Mutating a minibinder against an MSBL1 methyltransferase small domain-containing protein

The binder covers an exposed strand edge and a neighboring helix on its target, a methyltransferase small domain-containing protein from candidate division MSBL1. This surface mixes hydrophobic side chains with charged ones, many of them basic.

Target sequence, possibly one domain of the protein: MKLEVPEGVYKPAEDTFLLADNLEVKKGESVLEIGTGCGLLSILAAKEGARVTATDISPKAIKCAEENSEKLEVRAKIKFRKGDLFDPVERKNFDLIVFNPPYLPVPDAESPKAALERSWNGGKDGRKVIDRFLDQVEGHLNRGGRFSFIQSSLSDVGKTLKSLEGKKFRVNMRTEKLSFERLYLFQVTSAGQ

Starting binder, 63 residues: MKKKITINIDFENGYVKIILIQDGDGSSEEDAKELFEEIKKIMKKVFKDPSKLTIELEFKKKK

The predicted pose of the binder on its target:
Amino acid sequence: MKLEVPEGVYKPAEDTFLLADNLEVKKGESVLEIGTGCGLLSILAAKEGARVTATDISPKAIKCAEENSEKLEVRAKIKFRKGDLFDPVERKNFDLIVFNPPYLPVPDAESPKAALERSWNGGKDGRKVIDRFLDQVEGHLNRGGRFSFIQSSLSDVGKTLKSLEGKKFRVNMRTEKLSFERLYLFQVTSAGQ
Amino acid sequence: MKKKITINIDFENGYVKIILIQDGDGSSEEDAKELFEEIKKIMKKVFKDPSKLTIELEFKKKK
């Protein structure tokens, strides 16, 4: 499978591949991907027969993913929405929610406003974004649904596990050790799976 | 082929299982044991009653 990844769109890397290698989707399921980037995960889910909604805050990423999905002949199975986290899918529920926290390109602008916006977007530490995701994700799951996301060992995995413990989820984790961090893929299901 | 480490956590029943799927020698066992100790430390802080927590490390051969 060949994807076009223009400048300014996150190129698939170890985090993307850890998600992709562990993507488990059934035909007919509804899937939300937050932070679709070039569309790799959404396209894979669509090829498995899912009904996909793919979101990104970057219009360039959305256009990239749309073009890739057309070339790979799954465009009709994917709805693209621009927006942050769950904003573009208000009142929508899904069988699987996948969050690939994108490594957003850091703007070259050196203004205080640009630095503030990077902090607000959660780009540098990611902890604020993870917490916002965890606070909202249950409200968008169909009964028996599940969600998956990536987190670095540098971002306080214990805090994440504490949040999940409070909700009595079942958690499966996959890991990949890198030079300066360990990536964790969280796969979270309700007790009724 | 890369080693695969899976961590299964059931907070309701207080159960944690770490599974290493090996494909070759035992070099990955040390990483799995280190991870096991790290996860054990985390889970003892997370789980309200650590005395009810069961934590296992299992090694499986690749099929």

The binder's first strand pairs with the target backbone at V171 and M173, while the following loop and the binder's first helix cover adjacent side chains. All structures and binding outcomes here are computed predictions, not measurements. Each step mutates the parent sequence, meaning the best design so far, and is judged against it.

Step 1. Introduce F47Y and you get a predicted improvement in binding. The phenylalanine in this binder loop has no steady target contact, whereas tyrosine rests against target E165. Its hydroxyl may make the ring a better neighbor for that acidic side chain. F47Y is carried forward.

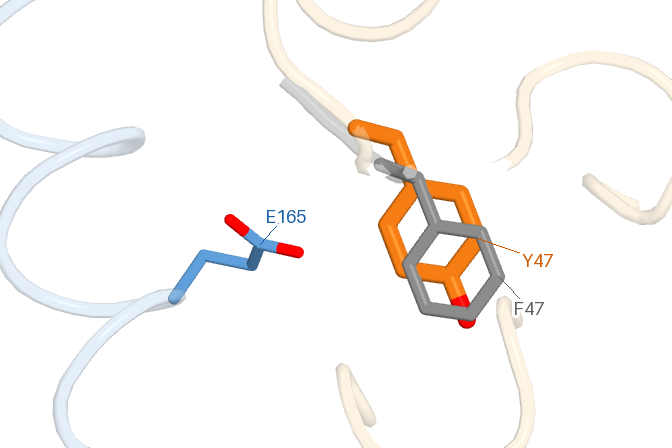
F47Y is shown with the old side chain in gray, the new one in orange and target E165 in blue. Here and below, any dashes link polar atoms that lie close in one sampled model; only those that persist from model to model count as bonds in the text.

Step 2. The predicted effect of L35V+S51D on binding is favorable. In the binder helix, the smaller V35 keeps leucine's contact with target R182 but gives up Y184, which binder I7 and I39 now reach. Loop position 51 makes no steady contact either way. Repacking around target Y184 may explain the gain, though neither mutation is tested alone. Both are kept.

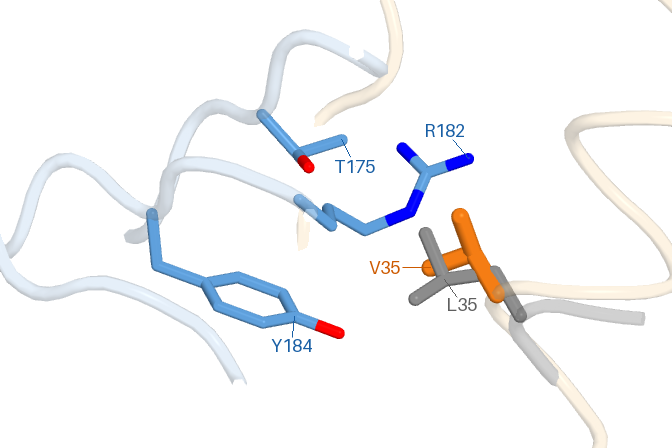
L35V is shown with target T175, R182 and Y184.

Step 3. Computationally, the binder carrying D31Q+M43I binds far less well than the parent sequence. Both mutations lie in the binder helix. D31 forms a salt bridge with target R182, while neutral glutamine finds no steady partner. Position 43 only grazes target L161 before and after, so the lost charge pair is the likelier cause. Neither mutation is kept.

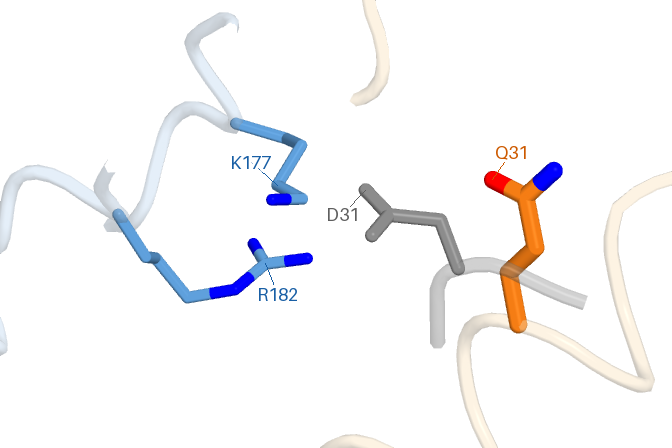
D31Q is shown with target K177 and R182.

Step 4. With D31N+K48F in place, the target is predicted to be engaged far worse than by the parent sequence. Asparagine preserves aspartate's size but loses the salt bridge to target R182. In the binder loop, K48F trades packing and a backbone hydrogen bond with target E165 for a glancing contact with K162. Either loss could matter, and the pair is dropped.

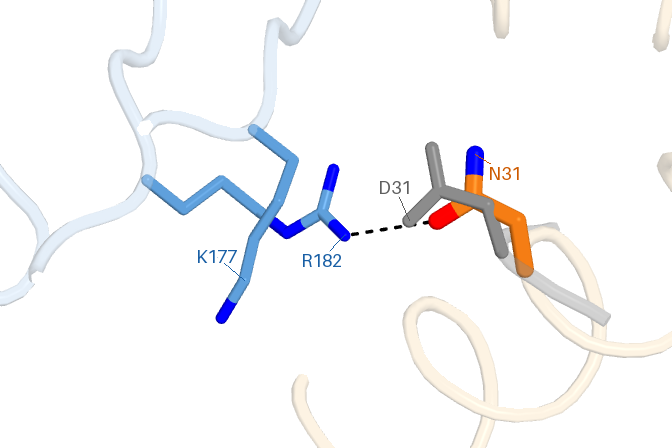
D31N is shown with target K177 and R182.

Step 5. K4E+M43S is expected to weaken binding. On the binder's first strand, E4 replaces a like-charge encounter with target R174 by a salt bridge. However, S43 no longer brushes target L161, and binder K48 loses its hold on E165. These losses may outweigh an attractive new charge pair. The parent sequence stays.

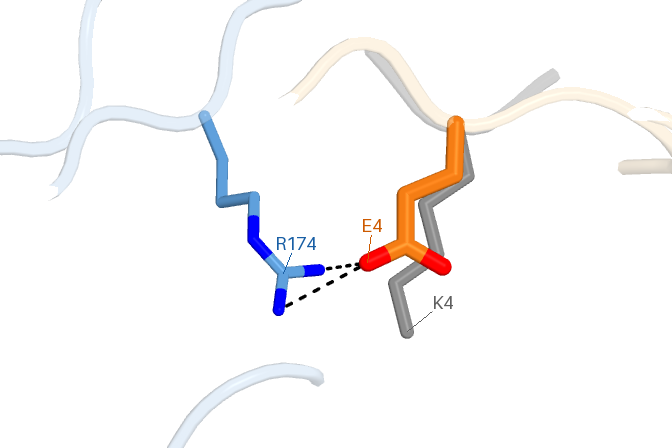
K4E is shown with target R174.

Step 6. Introduce Q22S+I39F and predicted binding improves. In the binder helix, I39 packs only against target Y184, but the larger phenylalanine spans L161, M173 and Y184. Binder I5 also gains a backbone hydrogen bond with target T175. Position 22, on the second strand, has no steady contact before or after, so fuller hydrophobic coverage is the plausible, though unisolated, cause. Both mutations are carried forward.

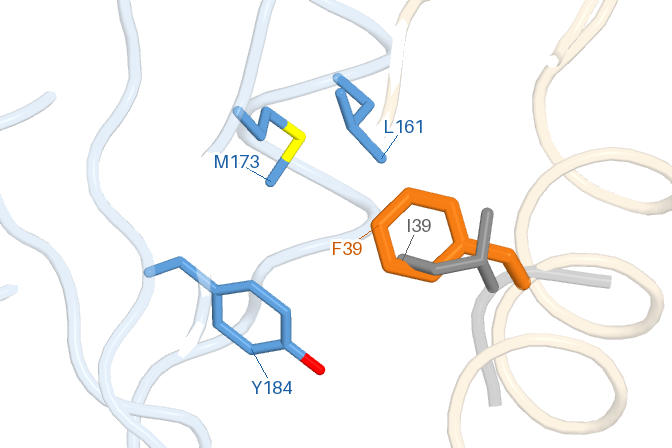
I39F is shown with target L161, M173 and Y184.

Step 7. For K4Y+F11K, the computed effect on binding is strongly unfavorable. Y4 keeps packing against target R174 and adds L18, D21 and E176, including a hydrogen bond to D21. Binder loop residue F11, however, nestles against target L161, L164, E165 and V171, whereas lysine merely skims E165, G166 and K167. Uncovering that largely hydrophobic patch probably costs more than tyrosine supplies. Both are discarded.

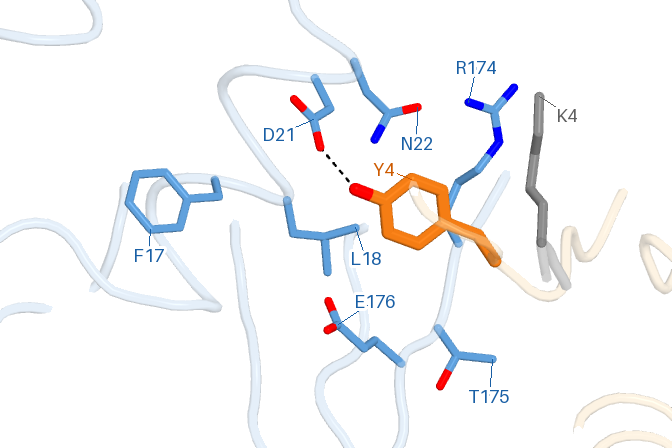
K4Y is shown with target residues including L18, D21, R174 and E176.

Step 8. In the computation, the binder carrying K3P binds comparably to the parent sequence. Neither residue at this loop position near the binder's N terminus contacts the target steadily. A salt bridge appears between binder K2 and target E176 without evident benefit, and the mutation is not adopted.

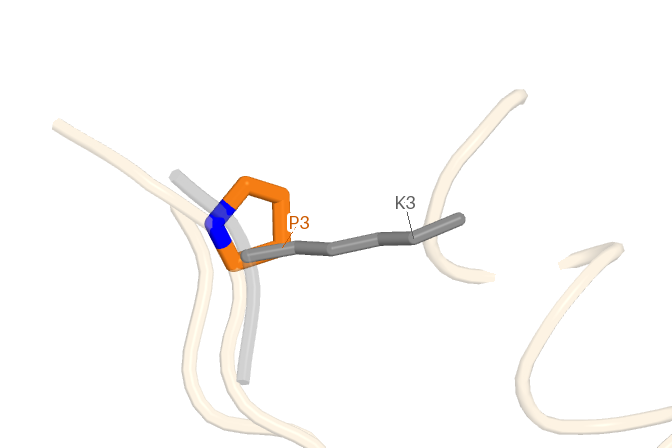
K3P is shown with no target residue close enough to draw.

Step 9. With Y47F in place, modelled engagement of the target is far worse than with the parent sequence. This reverses step 1. Phenylalanine still lies against target E165, but the backbone hydrogen bond between binder K48 and E165 disappears. The tyrosine hydroxyl may help position this loop in the current sequence. Y47 stays.

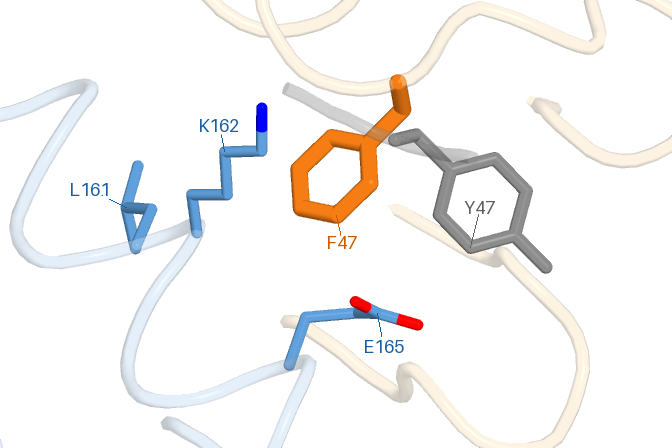
Y47F is shown with target L161, K162 and E165.

Step 10. F11L+F59L is expected to leave binding about as it is. Of the ring's four target partners, L11 retains only L164, while binder I9 picks up L161. Position 59, on the third strand, has no steady contact in either form. A smaller hydrophobic residue seems adequate at position 11, perhaps because its neighbor compensates. The parent sequence is unchanged.

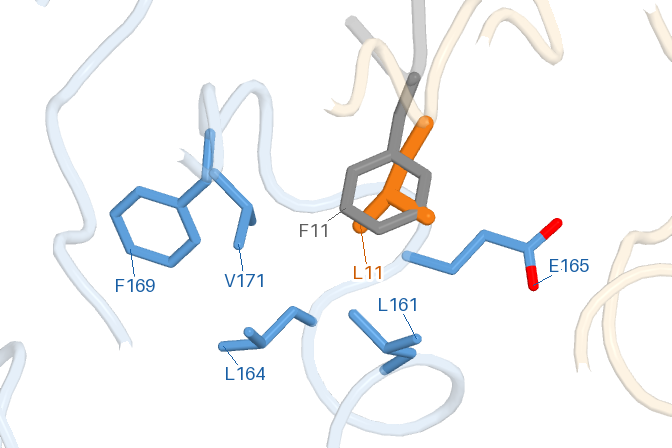
F11L is shown with target L161, L164, E165, F169 and V171.

Step 11. Introduce K4E+F11E and you get a steep decline in predicted binding. This time E4 only grazes target R174 and T175, forming no salt bridge. E11 hydrogen-bonds to the backbone of target G166 but abandons phenylalanine's packing. As in step 7, a charge seems poorly suited to that patch, although both steps also alter binder position 4. Neither mutation is kept.

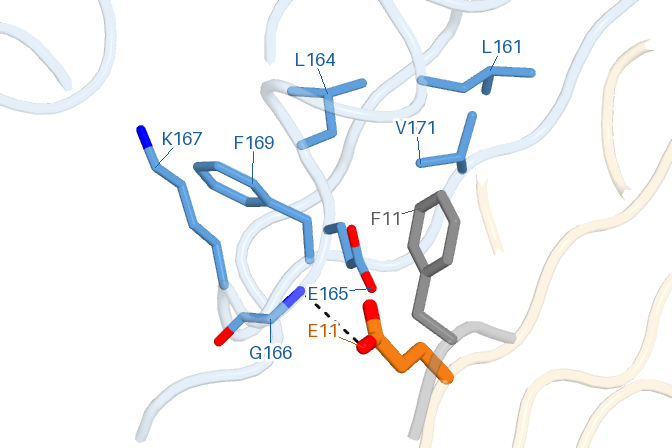
F11E is shown with target residues including L161, L164, E165, G166 and V171.

Step 12. The predicted effect of I21E on binding is essentially null. This position on the binder's second strand has no steady target contact with either side chain, which may be why even a new charge makes little difference. I21 remains.

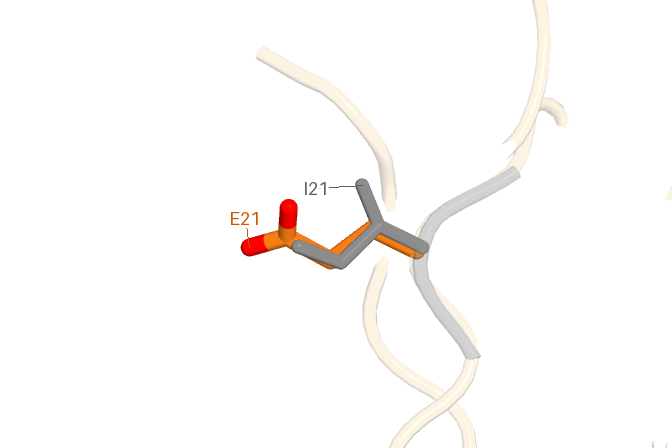
I21E is shown with no target residue near enough to draw.

Step 13. Computationally, the binder carrying K60I binds much like the parent sequence. Neither lysine nor isoleucine engages the target from this site on the third strand, so the added hydrophobic surface presumably has nothing to cover. The mutation is left behind.

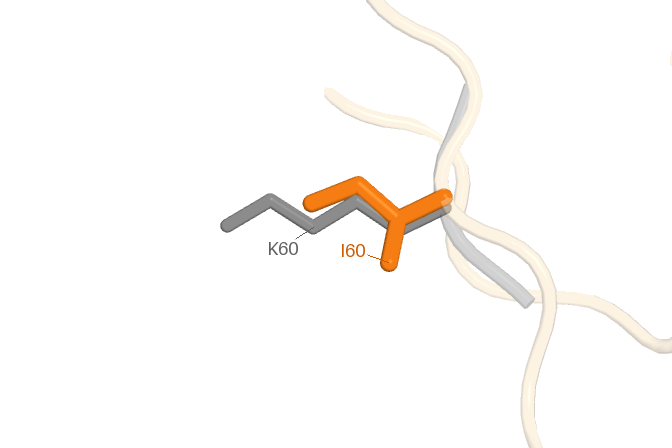
K60I is shown without target residues, as none lies close enough.

Step 14. With F11Y+Y47W in place, the target is predicted to be engaged worse than by the parent sequence. Y11 hydrogen-bonds to the backbone of target L161 and packs against only L164 and E165. W47 spreads across target L161, K162 and E165, hydrogen-bonding to the last. Meanwhile, binder K4 leaves target R174, and binder I5 loses its backbone pairing with T175. The larger rings may shift the binder at the strand's expense. Both are dropped.

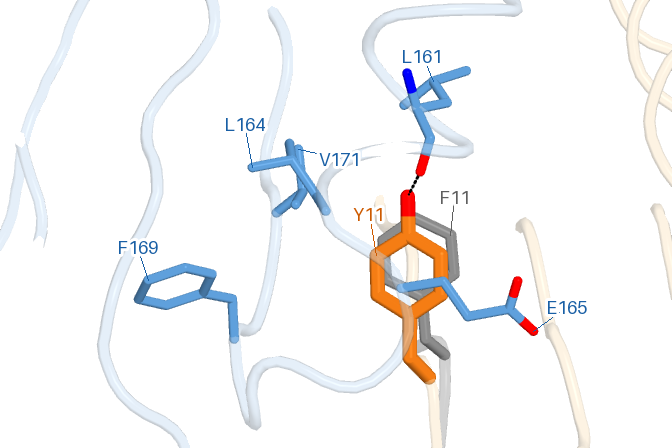
F11Y is shown with target L161, L164, E165, F169 and V171.

Step 15. E34K+Y47H is expected to weaken binding greatly. Reversing the charge at binder helix position 34 removes a salt bridge with target K177. H47 hydrogen-bonds to target E165 in place of tyrosine's packing, and binder K48 loses its backbone hydrogen bond to that residue. Either mutation could be responsible, and neither is kept.

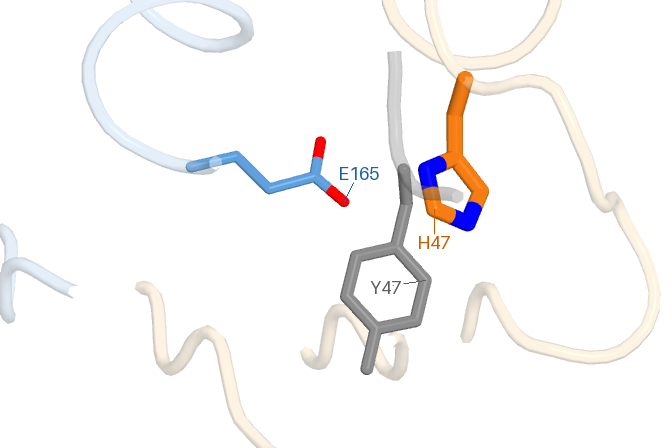
Y47H is shown with target E165.

Step 16. For F11L+Y47F, the computed effect on binding is roughly neutral. L11 packs against only target L164, and F47 just brushes E165. Unlike in step 9, binder K48 does not lose its backbone hydrogen bond, which may matter, but the contacts do not explain why Y47F is tolerated alongside leucine. A mutation's effect can depend on the sequence around it. The parent sequence stands.

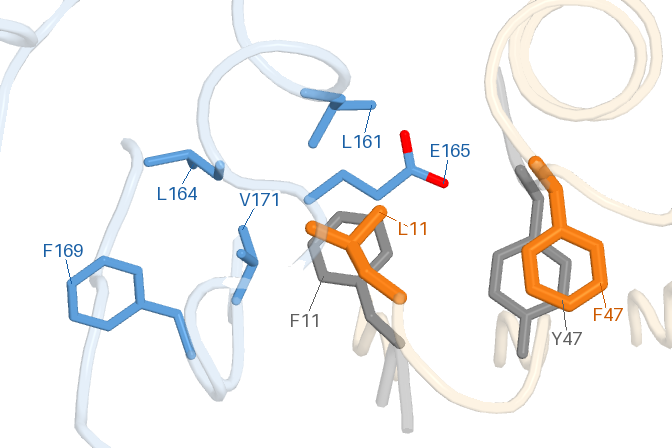
F11L+Y47F is shown with target L161, L164, E165, F169 and V171.

Step 17. In the computation, the binder carrying F11L+Y47N binds far less well than the parent sequence. L11 contacts target L164 and V171, but N47 has no steady partner, and the backbone hydrogen bond between binder K48 and target E165 is lost. Since step 16 differs only in having phenylalanine at position 47, the comparison suggests that a large ring matters there. The pair is rejected.

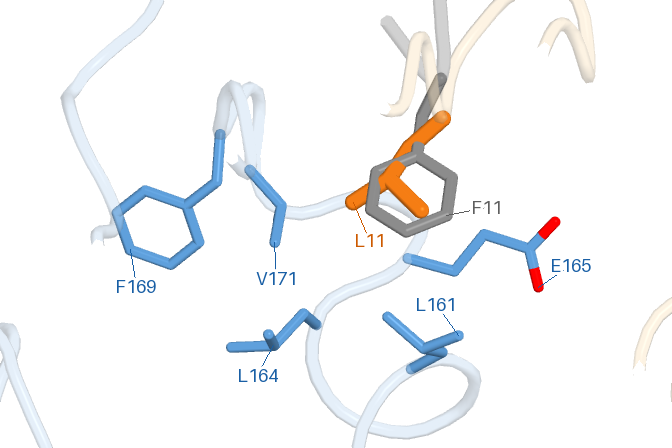
F11L is shown with target L161, L164, E165, F169 and V171.

The best design overall comes from step 6 and carries Q22S+L35V+I39F+F47Y+S51D. It is predicted to bind far better than the starting binder, and its interface is modelled with confidence.

Final sequence: MKKKITINIDFENGYVKIILISDGDGSSEEDAKEVFEEFKKIMKKVYKDPDKLTIELEFKKKK

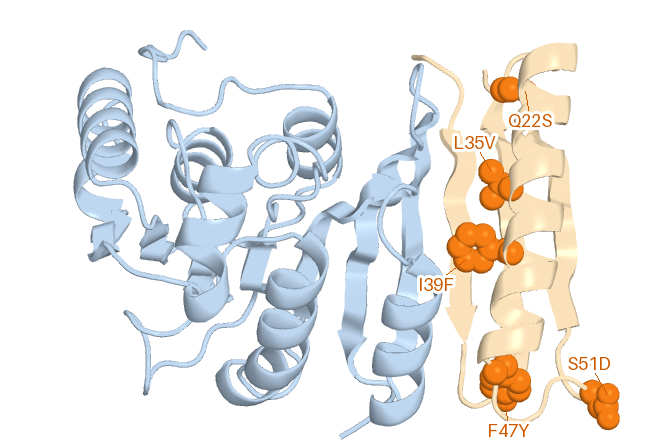
The final complex is shown with the target in pale blue, the binder in pale orange and side chains that differ from the start as orange spheres.

For this target, the predictions favor a binder strand whose I5, I7 and I9 pair backbone to backbone with target T175, M173 and V171. Beside it, they favor hydrophobic coverage: binder F39 across target L161, M173 and Y184, with the compact V35 nearby, and phenylalanine at binder position 11, where leucine is also tolerated. Acidic binder residues D31 and E34 complement target R182 and K177. Tyrosine is preferred at binder position 47, against target E165 and next to the backbone hydrogen bond of binder K48, which many variants with weaker predicted binding lose.

The predictions argue against a charge at binder position 11, removal of the acids at 31 and 34, and a small polar residue at 47, although most of this evidence comes from paired mutations. Changes at binder positions 3, 21 and 60, which lack steady target contacts, offer no predicted gain, and added contacts do not appear to pay when existing packing or backbone bonds are lost.